Q: Which surface of the target does this antibody Fv cover? The target is the RlpA-like protein double-psi beta-barrel domain-containing protein from Steinernema hermaphroditum.

Target: MFRPLLFVLAIAASTLTAFEFGEEYDGDFTYYDNSGYGACGSEINAAEEDLVAVSASFWTSDNTNNDPLCENVCVEVSYNGNSITVPVKDKCPSCEKQHLDLSKSAFEQLADIDVGHVYGAKWSFQRC

Starting design: VH: EVQLVESGGGLVQPGGSLRLSCAASGFTFSSYLMVWVRQAPGKGLEWVAFISSDGDDKYYADTMKGRFTISRDNSKNTLYLQMNSLRAEDTAVYYCTRNTGPDHSKTVWGQGTLVTVSS VL: DIQMTQSPSSLSASVGDRVTITCSASSSIHYVYWYQQKPGKSPKPWIYRTSNLASGVPSRFSGSGSGTDFTLTISSLQPEDFATYYCQHDWDYPFTFGQGTKVEIK

Folding the sequences together gives this model.
Amino acid sequence: MFRPLLFVLAIAASTLTAFEFGEEYDGDFTYYDNSGYGACGSEINAAEEDLVAVSASFWTSDNTNNDPLCENVCVEVSYNGNSITVPVKDKCPSCEKQHLDLSKSAFEQLADIDVGHVYGAKWSFQRC
Amino acid sequence: EVQLVESGGGLVQPGGSLRLSCAASGFTFSSYLMVWVRQAPGKGLEWVAFISSDGDDKYYADTMKGRFTISRDNSKNTLYLQMNSLRAEDTAVYYCTRNTGPDHSKTVWGQGTLVTVSS
Amino acid sequence: DIQMTQSPSSLSASVGDRVTITCSASSSIHYVYWYQQKPGKSPKPWIYRTSNLASGVPSRFSGSGSGTDFTLTISSLQPEDFATYYCQHDWDYPFTFGQGTKVEIK
């Protein structure tokens, strides 16, 4: 008894996102150093872990723990010949799209902490 | 010198409409997100709405949703607040503010424009 | 919405007194921002990200706190410190303000 061959089309997840991988921003960055729960629902220590908070405009889910940004999404940031890649763990409600709020430990890899706010960076969303 | 000048306030009846303007000068207006904040006479500050620098992202406090529309014209360096279905509790001085990002330390406030909603 | 509750609503103190104003959030936040407003004037940024003084703010002012409980302290009250002080959070929209604390000089 032969079953007919069923072609199962791979349906790409139809998750609506407000971000695109590889889209480059000419942007800026600051840092924060808080501990607690980030928008993705994990405990974070921004003083000692490499991570980033990205603009609220990129978050689309009512429960931020379930946002597409929380699923294997990183940001690659380049400044002054140096580049880092850090996971998205948090939301920055007061950041414009091009503005990153890096963890202190991530910021220190790109600039002196005493600068506080760095302009002229390039960054993009990447898969981790 | 950075300046924000609000206008368009005045007396209006309940259920009426009013459009506030905020003229910006002394900075590149199109590079800054803008916020409306209001203050009822003798009362505290209340956050109303924001609009992103390019105008694509907007957020409203719940009490204003559906009644107020924030907009901007970057070619005229002007921020707007369209207020419809006005109520007595909307009586306030309305301030426009230039937000400089998450630290708020460089936020610039206008002088405010008074809206009075009274029959 | 996150509610910000200030205490006290008003106070009177003498020149030279130490003054403490508190701000409590209804849920945990990262930072609080303080504004000074004098009668008939627009608010001025005063303290940002909990403890950093805005430009031109005298060193007698300080801010501290974390989680839900934050304070603004004036170590030695001066006559020019007569004003209303507001706290604000920026954790989630709307970025609500506290109801204000009016400081009067005896």
């Amino acid at each position: 008894m032969f079953r007919p061959l069923l072609f199962v089309l791979a349906i790409a997840a139809s998750t609506l996102t407000a971000f695109e991988f590889g889209e480059e921003y000419d942007g800026d960055f600051t840092y924060y150093d808080n501990s607690g729960y980030g928008a993705c629902g994990s405990e974070i220590n921004a003083a000692e872990e490499d991570l980033v908070a990205v603009s609220a405009s990129f978050w689309t889910s009512d429960n931020t723990n379930n946002d597409p940004l929380c699923e294997n999404v990183c940001v690659e940031v380049s400044y002054n010949g140096n580049s880092i890649t850090v996971p998205v763990k948090d939301k920055c409600p007061s950041c414009e799209k091009q503005h990153l709020d890096l963890s202190k430990s991530a910021f220190e890899q790109l600039a002196d902490i005493d600068v506080g706010h760095v302009y002229g960076a390039k960054w993009s969303f990447q898969r981790c | 010198e950075v300046q924000l000048v609000e206008s368009g306030g005045g007396l209006v009846q309940p259920g009426g409409s009013l459009r506030l303007s905020c003229a910006a000068s002394g900075f590149t207006f199109s590079s800054y997100l803008m916020v409306w904040v209001r203050q009822a006479p003798g009362k505290g500050l209340e956050w109303v709405a924001f609009i992103s620098s390019d105008g694509d992202d907007k957020y409203y406090a719940d009490t204003m949703k559906g009644r107020f529309t924030i907009s901007r014209d970057n070619s005229k360096n002007t921020l707007y607040l369209q207020m419809n279905s006005l109520r007595a509790e909307d009586t306030a001085v309305y301030y426009c503010t230039r937000n400089t990002g998450p630290d708020h330390s460089k936020t610039v406030w206008g002088q405010g424009t008074l809206v009075t909603v009274s029959s | 919405d996150i509610q910000m509750t200030q205490s006290p609503s008003s106070l009177s103190a003498s020149v030279g007194d130490r003054v403490t104003i508190t701000c409590s959030a209804s849920s945990s936040i990262h930072y609080v921002y303080w504004y000074q407003q004098k009668p008939g004037k627009s608010p001025k940024p005063w303290i940002y990200r909990t403890s950093n003084l805005a430009s031109g703010v005298p060193s007698r002012f300080s801010g501290s706190g974390s989680g839900t409980d934050f304070t603004l302290t004036i170590s030695s009250l001066q006559p020019e410190d007569f004003a209303t002080y507001y706290c604000q959070h920026d954790w989630d929209y709307p970025f609500t303000f506290g109801q204000g604390t009016k400081v009067e000089i005896k």

A: It covers the target's stretch from Lys91 to Asp101 and a neighboring patch from Tyr31 to Asn34. All structures and binding effects here are computed predictions, not experimental measurements. Numbering runs sequentially along each chain instead of following an antibody scheme.

Q: What are heavy S53K, D57Y and P102L together likely to do to binding?

A: Likely diminish it greatly, so the starting design stays. Heavy Ser53 hydrogen-bonds to target Glu96, heavy Asp57 grazes target Ser57, and heavy Pro102 rests against target Cys92 and His99. The variant cannot be placed reliably, and no single change can be blamed.

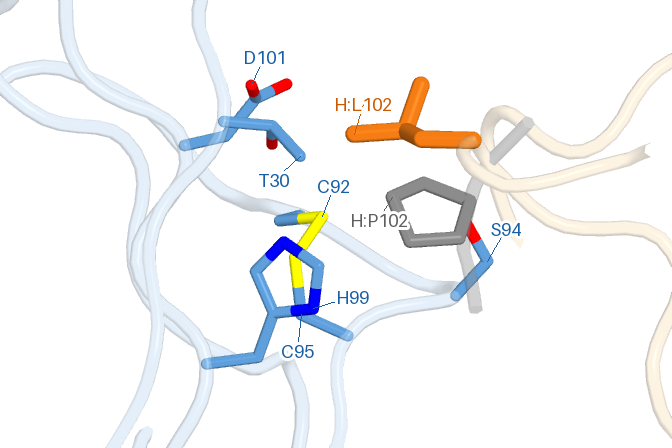
Heavy P102L overlaid on the earlier pose, with the old side chain gray, the new one orange, and target residues including Cys92 and His99 blue. Each close-up shows one of several predicted models, with close polar atoms joined by dashes; the discussion ignores those that don't recur across predictions.

Q: Should heavy S53T, heavy G101A and light D90S go into the affinity-maturation round?

A: No; they are predicted to undermine binding severely. Beforehand, heavy Ser53 bonds to target Glu96, while heavy Gly101 brushes target Ser94 and light Asp90 hydrogen-bonds to it. The new contacts are too uncertain to read.

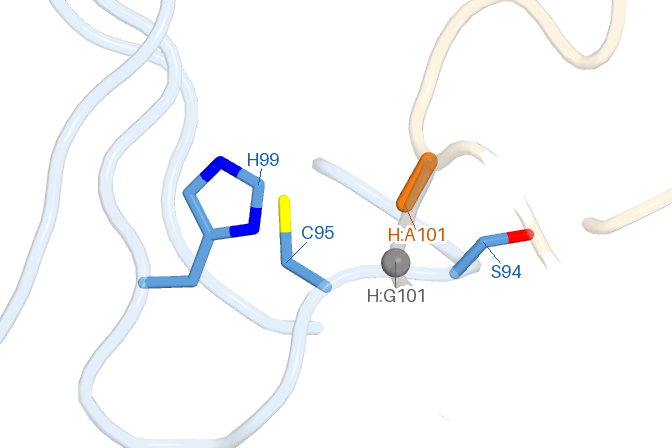
Heavy G101A beside target Ser94, Cys95 and His99.

Q: What is the net effect when the running best takes heavy Y32H?

A: A predicted gain in binding, and the change is kept. Heavy Tyr32 only skims target Glu96; the smaller histidine skims target Tyr119 as well. Such light contacts don't explain the gain.

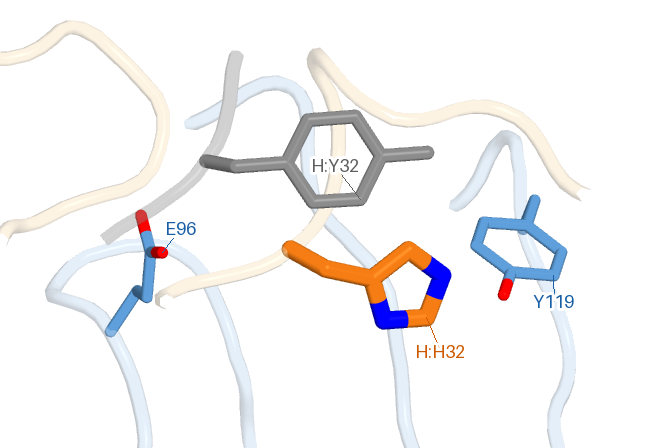
Heavy Y32H with target Glu96 and Tyr119.

Q: What's light D90N likely to do?

A: Likely weaken binding sharply, so it is dropped. In the running best, light Asp90 merely grazes target Pro93 and Ser94, and the variant has no dependable placement. Asparagine is similar in size but neutral, which suggests the charge matters.

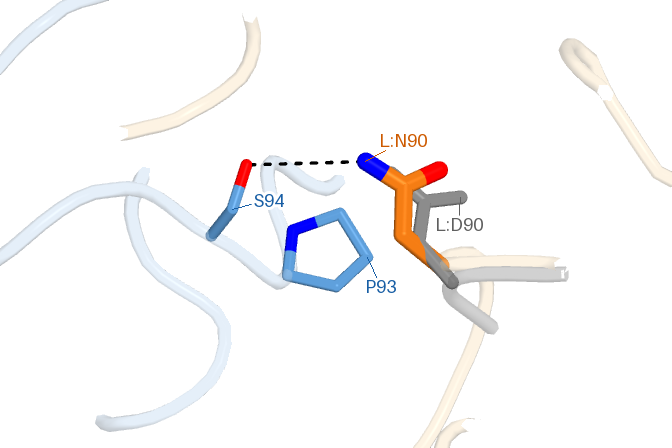
Light D90N with target Pro93 and Ser94.

Q: Should heavy L33N, heavy N99I and light H30Y go in?

A: Yes; they are predicted to boost binding greatly, and all join the running best. Light His30 hydrogen-bonds to the backbone of target Tyr37, whereas the tyrosine lays its larger ring against target Tyr32 and Asn34 and hydrogen-bonds to target Asp90. Heavy Asn33 keeps leucine's packing and backbone bond with target Glu96. Heavy position 99 makes no lasting contact either way.

Elsewhere, heavy Asp54 gains a salt bridge to target Lys97, and heavy Ser31 and Asp57 gain hydrogen bonds to target Gln98 and Ser57, respectively. Heavy Ser53 loses its bonds to target Glu96, and light Asp92 its salt bridge to target Lys91. This step alone cannot divide the credit.

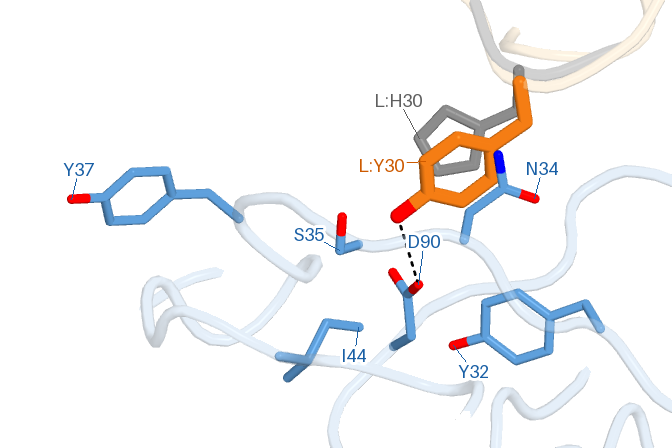
Light H30Y near target Tyr32, Asn34, Tyr37 and Asp90, with the old binder overlaid on the new pose.

Q: What is the net effect of heavy G101R?

A: A large predicted loss, so glycine stays. Heavy Gly101 lightly touches target Ser94 through Glu96; arginine presses against that serine and forms a salt bridge with target Asp101. But heavy Pro102 loses its packing with target Cys95, and heavy Asp103 its bond to target His117. The added bulk probably displaces this loop, CDR-H3.

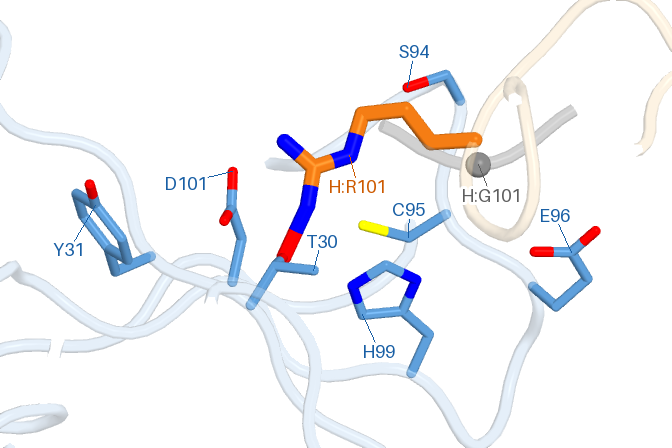
Heavy G101R with target Ser94, Cys95, Glu96 and Asp101.

Q: What's heavy T100S likely to do to binding?

A: Likely enhance it, and it carries forward. Threonine brushes target Glu96; serine also brushes target His99, His117 and Tyr119. Meanwhile, light Tyr31 gains hydrogen bonds to the backbone and side chain of target Asp33. Shedding a methyl group while keeping the hydroxyl may let the interface settle closer.

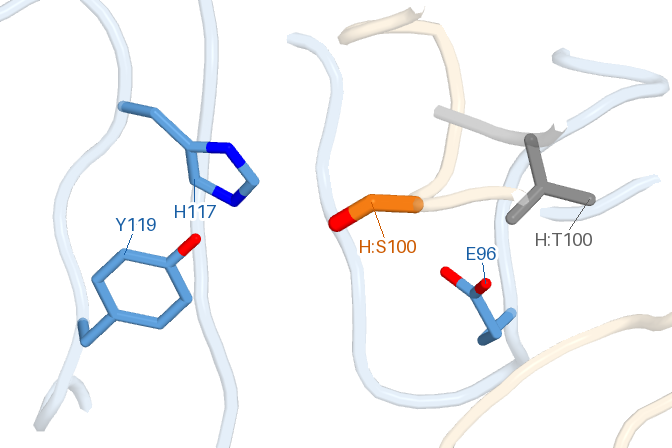
Heavy T100S near target Glu96, His117 and Tyr119, with the old binder overlaid on the new pose.

Q: Should heavy N33L, restoring the original residue, go into the round?

A: No; it is expected to undermine binding badly. Heavy Asn33 by now hydrogen-bonds to the backbone of target Ser94 and Cys95, which a leucine side chain cannot do. The variant yields no trustworthy arrangement, so asparagine appears important in this setting, although the starting design accommodates leucine.

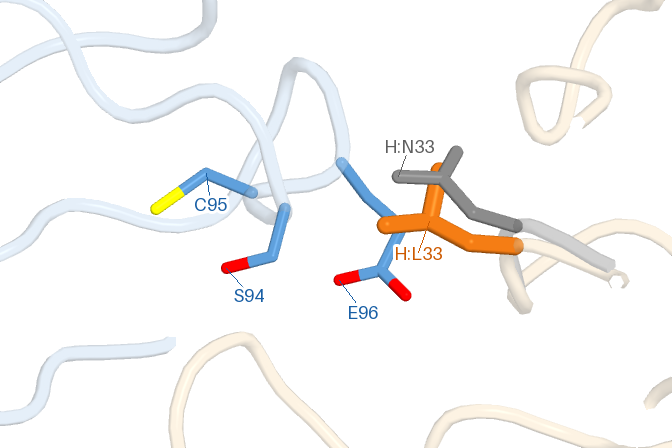
Heavy N33L overlaid on the earlier pose, with target Ser94, Cys95 and Glu96.

Q: What is the net effect of combining heavy N33D, heavy G101F and light R49H?

A: A large computed loss, and none is kept. Besides heavy Asn33's bonds, this step puts at risk heavy Gly101's backbone bond to target Glu96. It also removes light Arg49, which bonds to the backbone of target Tyr31 and pairs with the negative charge of target Asp101. The new geometry is uncertain, and the effects cannot be separated.

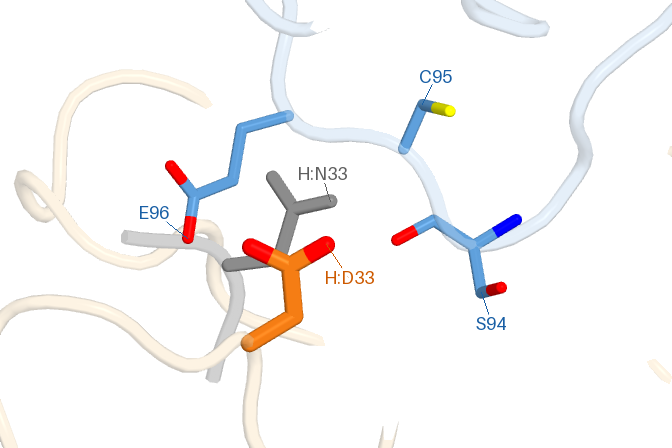
Heavy N33D beside target Ser94, Cys95 and Glu96.

Q: What's heavy D103E likely to do?

A: Likely diminish binding, so aspartate stays. Either acid lies against target His117 and hydrogen-bonds to it. Light Asp92 regains its salt bridge to target Lys91, but light Tyr31 loses its bonds to target Asp33. The longer side chain may nudge the antibody out of position.

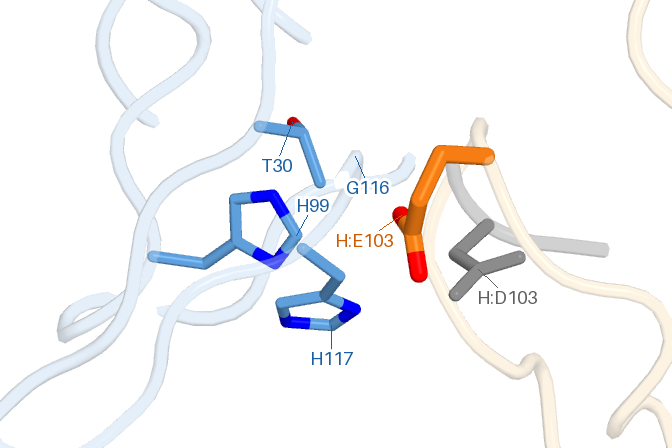
Heavy D103E with target Thr30, His99, Gly116 and His117.

Q: Does heavy S100A belong in the round?

A: No; it lowers predicted binding. Of serine's light contacts, alanine keeps only target Glu96. Hydrogen bonds disappear between heavy Asn33 and target Ser94, heavy Gly101 and target Glu96, and light Tyr31 and the backbone of target Asp33. With threonine also behind serine, the position seems to suit a hydroxyl without a branch.

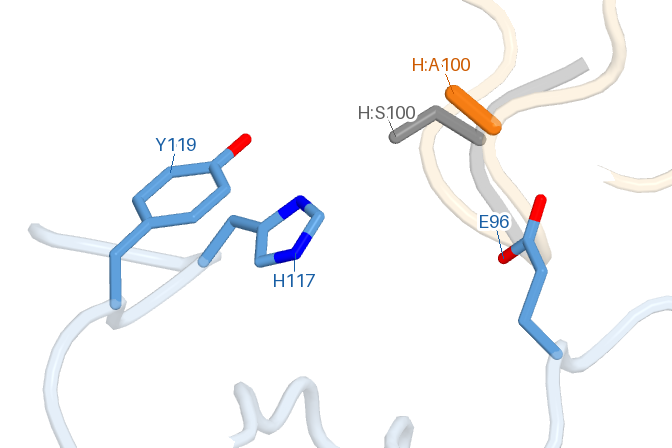
Heavy S100A with target Glu96, His117 and Tyr119.

Q: What is the net effect of light D92A?

A: A large predicted loss, leaving the running best unchanged. Light Asp92 only grazes target Pro93 at this point, and the variant cannot be positioned with confidence. The contacts don't account for this result.

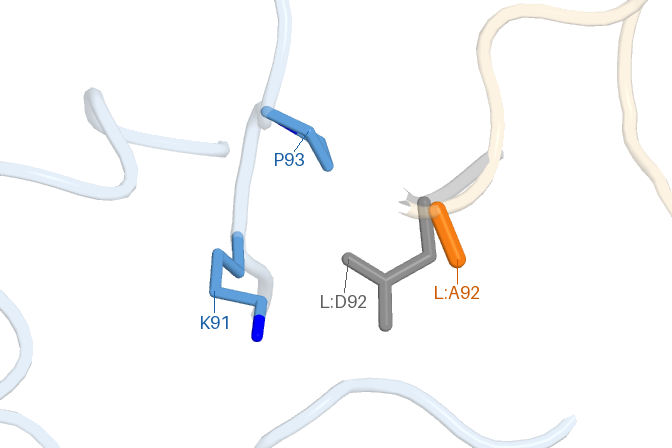
Light D92A overlaid on the earlier pose, with target Lys91 and Pro93.

Q: What's heavy G101N likely to do to binding?

A: Likely reduce it greatly, so it is set aside. Where glycine bonds to target Glu96 through its backbone, asparagine hydrogen-bonds to target Glu96 and His99 and leans on the latter. Yet light Tyr31 loses its packing with target Tyr32 and its bonds to target Asp33. As with arginine, local gains seem to cost contacts elsewhere.

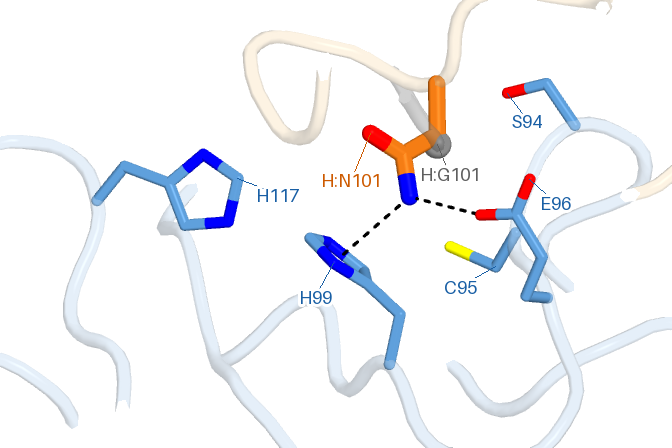
Heavy G101N with target Ser94, Cys95, Glu96 and His99.

Q: Should light F95Y go in?

A: No; modelled binding falls steeply. Light Phe95 sits against target Pro93 and Ser94. There may be no room for tyrosine's hydroxyl, though no reliable structure of the variant confirms this.

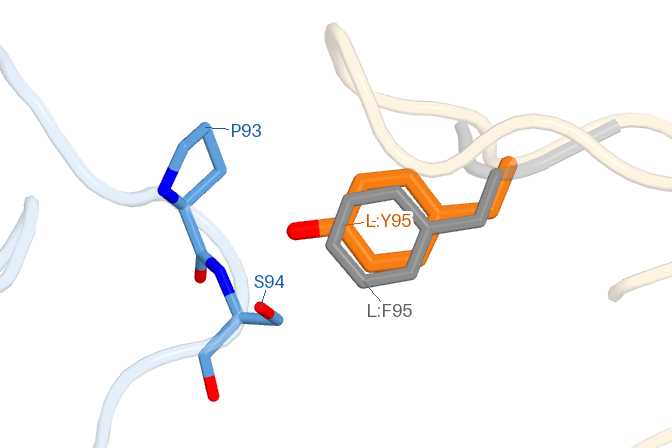
Light F95Y overlaid on the earlier pose, with target Pro93 and Ser94.

Q: What is the net effect of heavy N33Q?

A: A large predicted loss, so asparagine stays. Glutamine keeps the amide but adds a methylene, perhaps overshooting the backbone of target Ser94 and Cys95. Its own contacts remain unresolved.

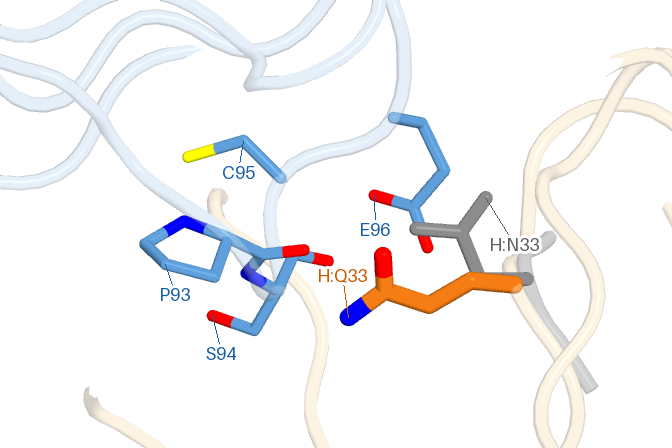
Heavy N33Q with target Pro93, Ser94, Cys95 and Glu96.

Q: Which design comes out best overall?

A: The one carrying heavy Y32H, L33N, N99I and T100S with light H30Y. It is predicted to bind far better than the start, with a confidently modelled interface.

Final design: VH: EVQLVESGGGLVQPGGSLRLSCAASGFTFSSHNMVWVRQAPGKGLEWVAFISSDGDDKYYADTMKGRFTISRDNSKNTLYLQMNSLRAEDTAVYYCTRISGPDHSKTVWGQGTLVTVSS VL: DIQMTQSPSSLSASVGDRVTITCSASSSIYYVYWYQQKPGKSPKPWIYRTSNLASGVPSRFSGSGSGTDFTLTISSLQPEDFATYYCQHDWDYPFTFGQGTKVEIK

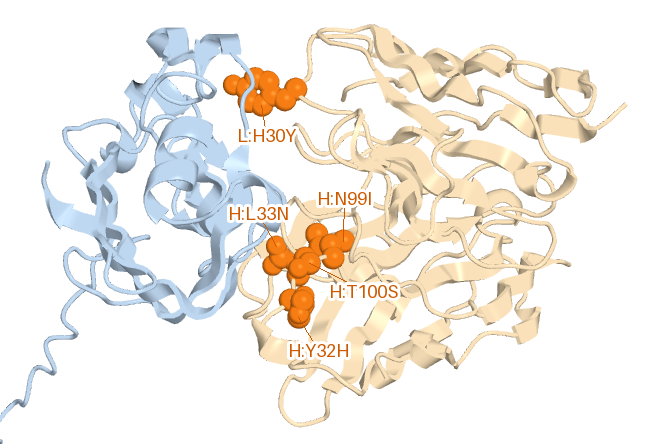
The whole final complex, with the target pale blue, the binder pale orange, and side chains that differ from the start as orange spheres.

Q: What does this target want from a binder?

A: The predictions favor a close fit around target Cys92 to His99. That means a short amide at heavy 33 to bond with the target backbone, serine at heavy 100, glycine at heavy 101, and the rings of heavy Pro102, light Tyr93 and light Phe95 for packing. On the neighboring patch, they favor tyrosines at light 30 and 31, which both pack and hydrogen-bond. Light Arg49 and heavy Asp54 meet opposite charges at target Asp101 and Lys97, while a short acid at heavy 103 suits target His117.

They disfavor bulk at heavy 101, longer side chains at heavy 33 or 103, a return to leucine at heavy 33, a hydroxyl on light Phe95, and removal of the acids at light 90 and 92. An extra local contact seems worth little if it unsettles the rest of the interface.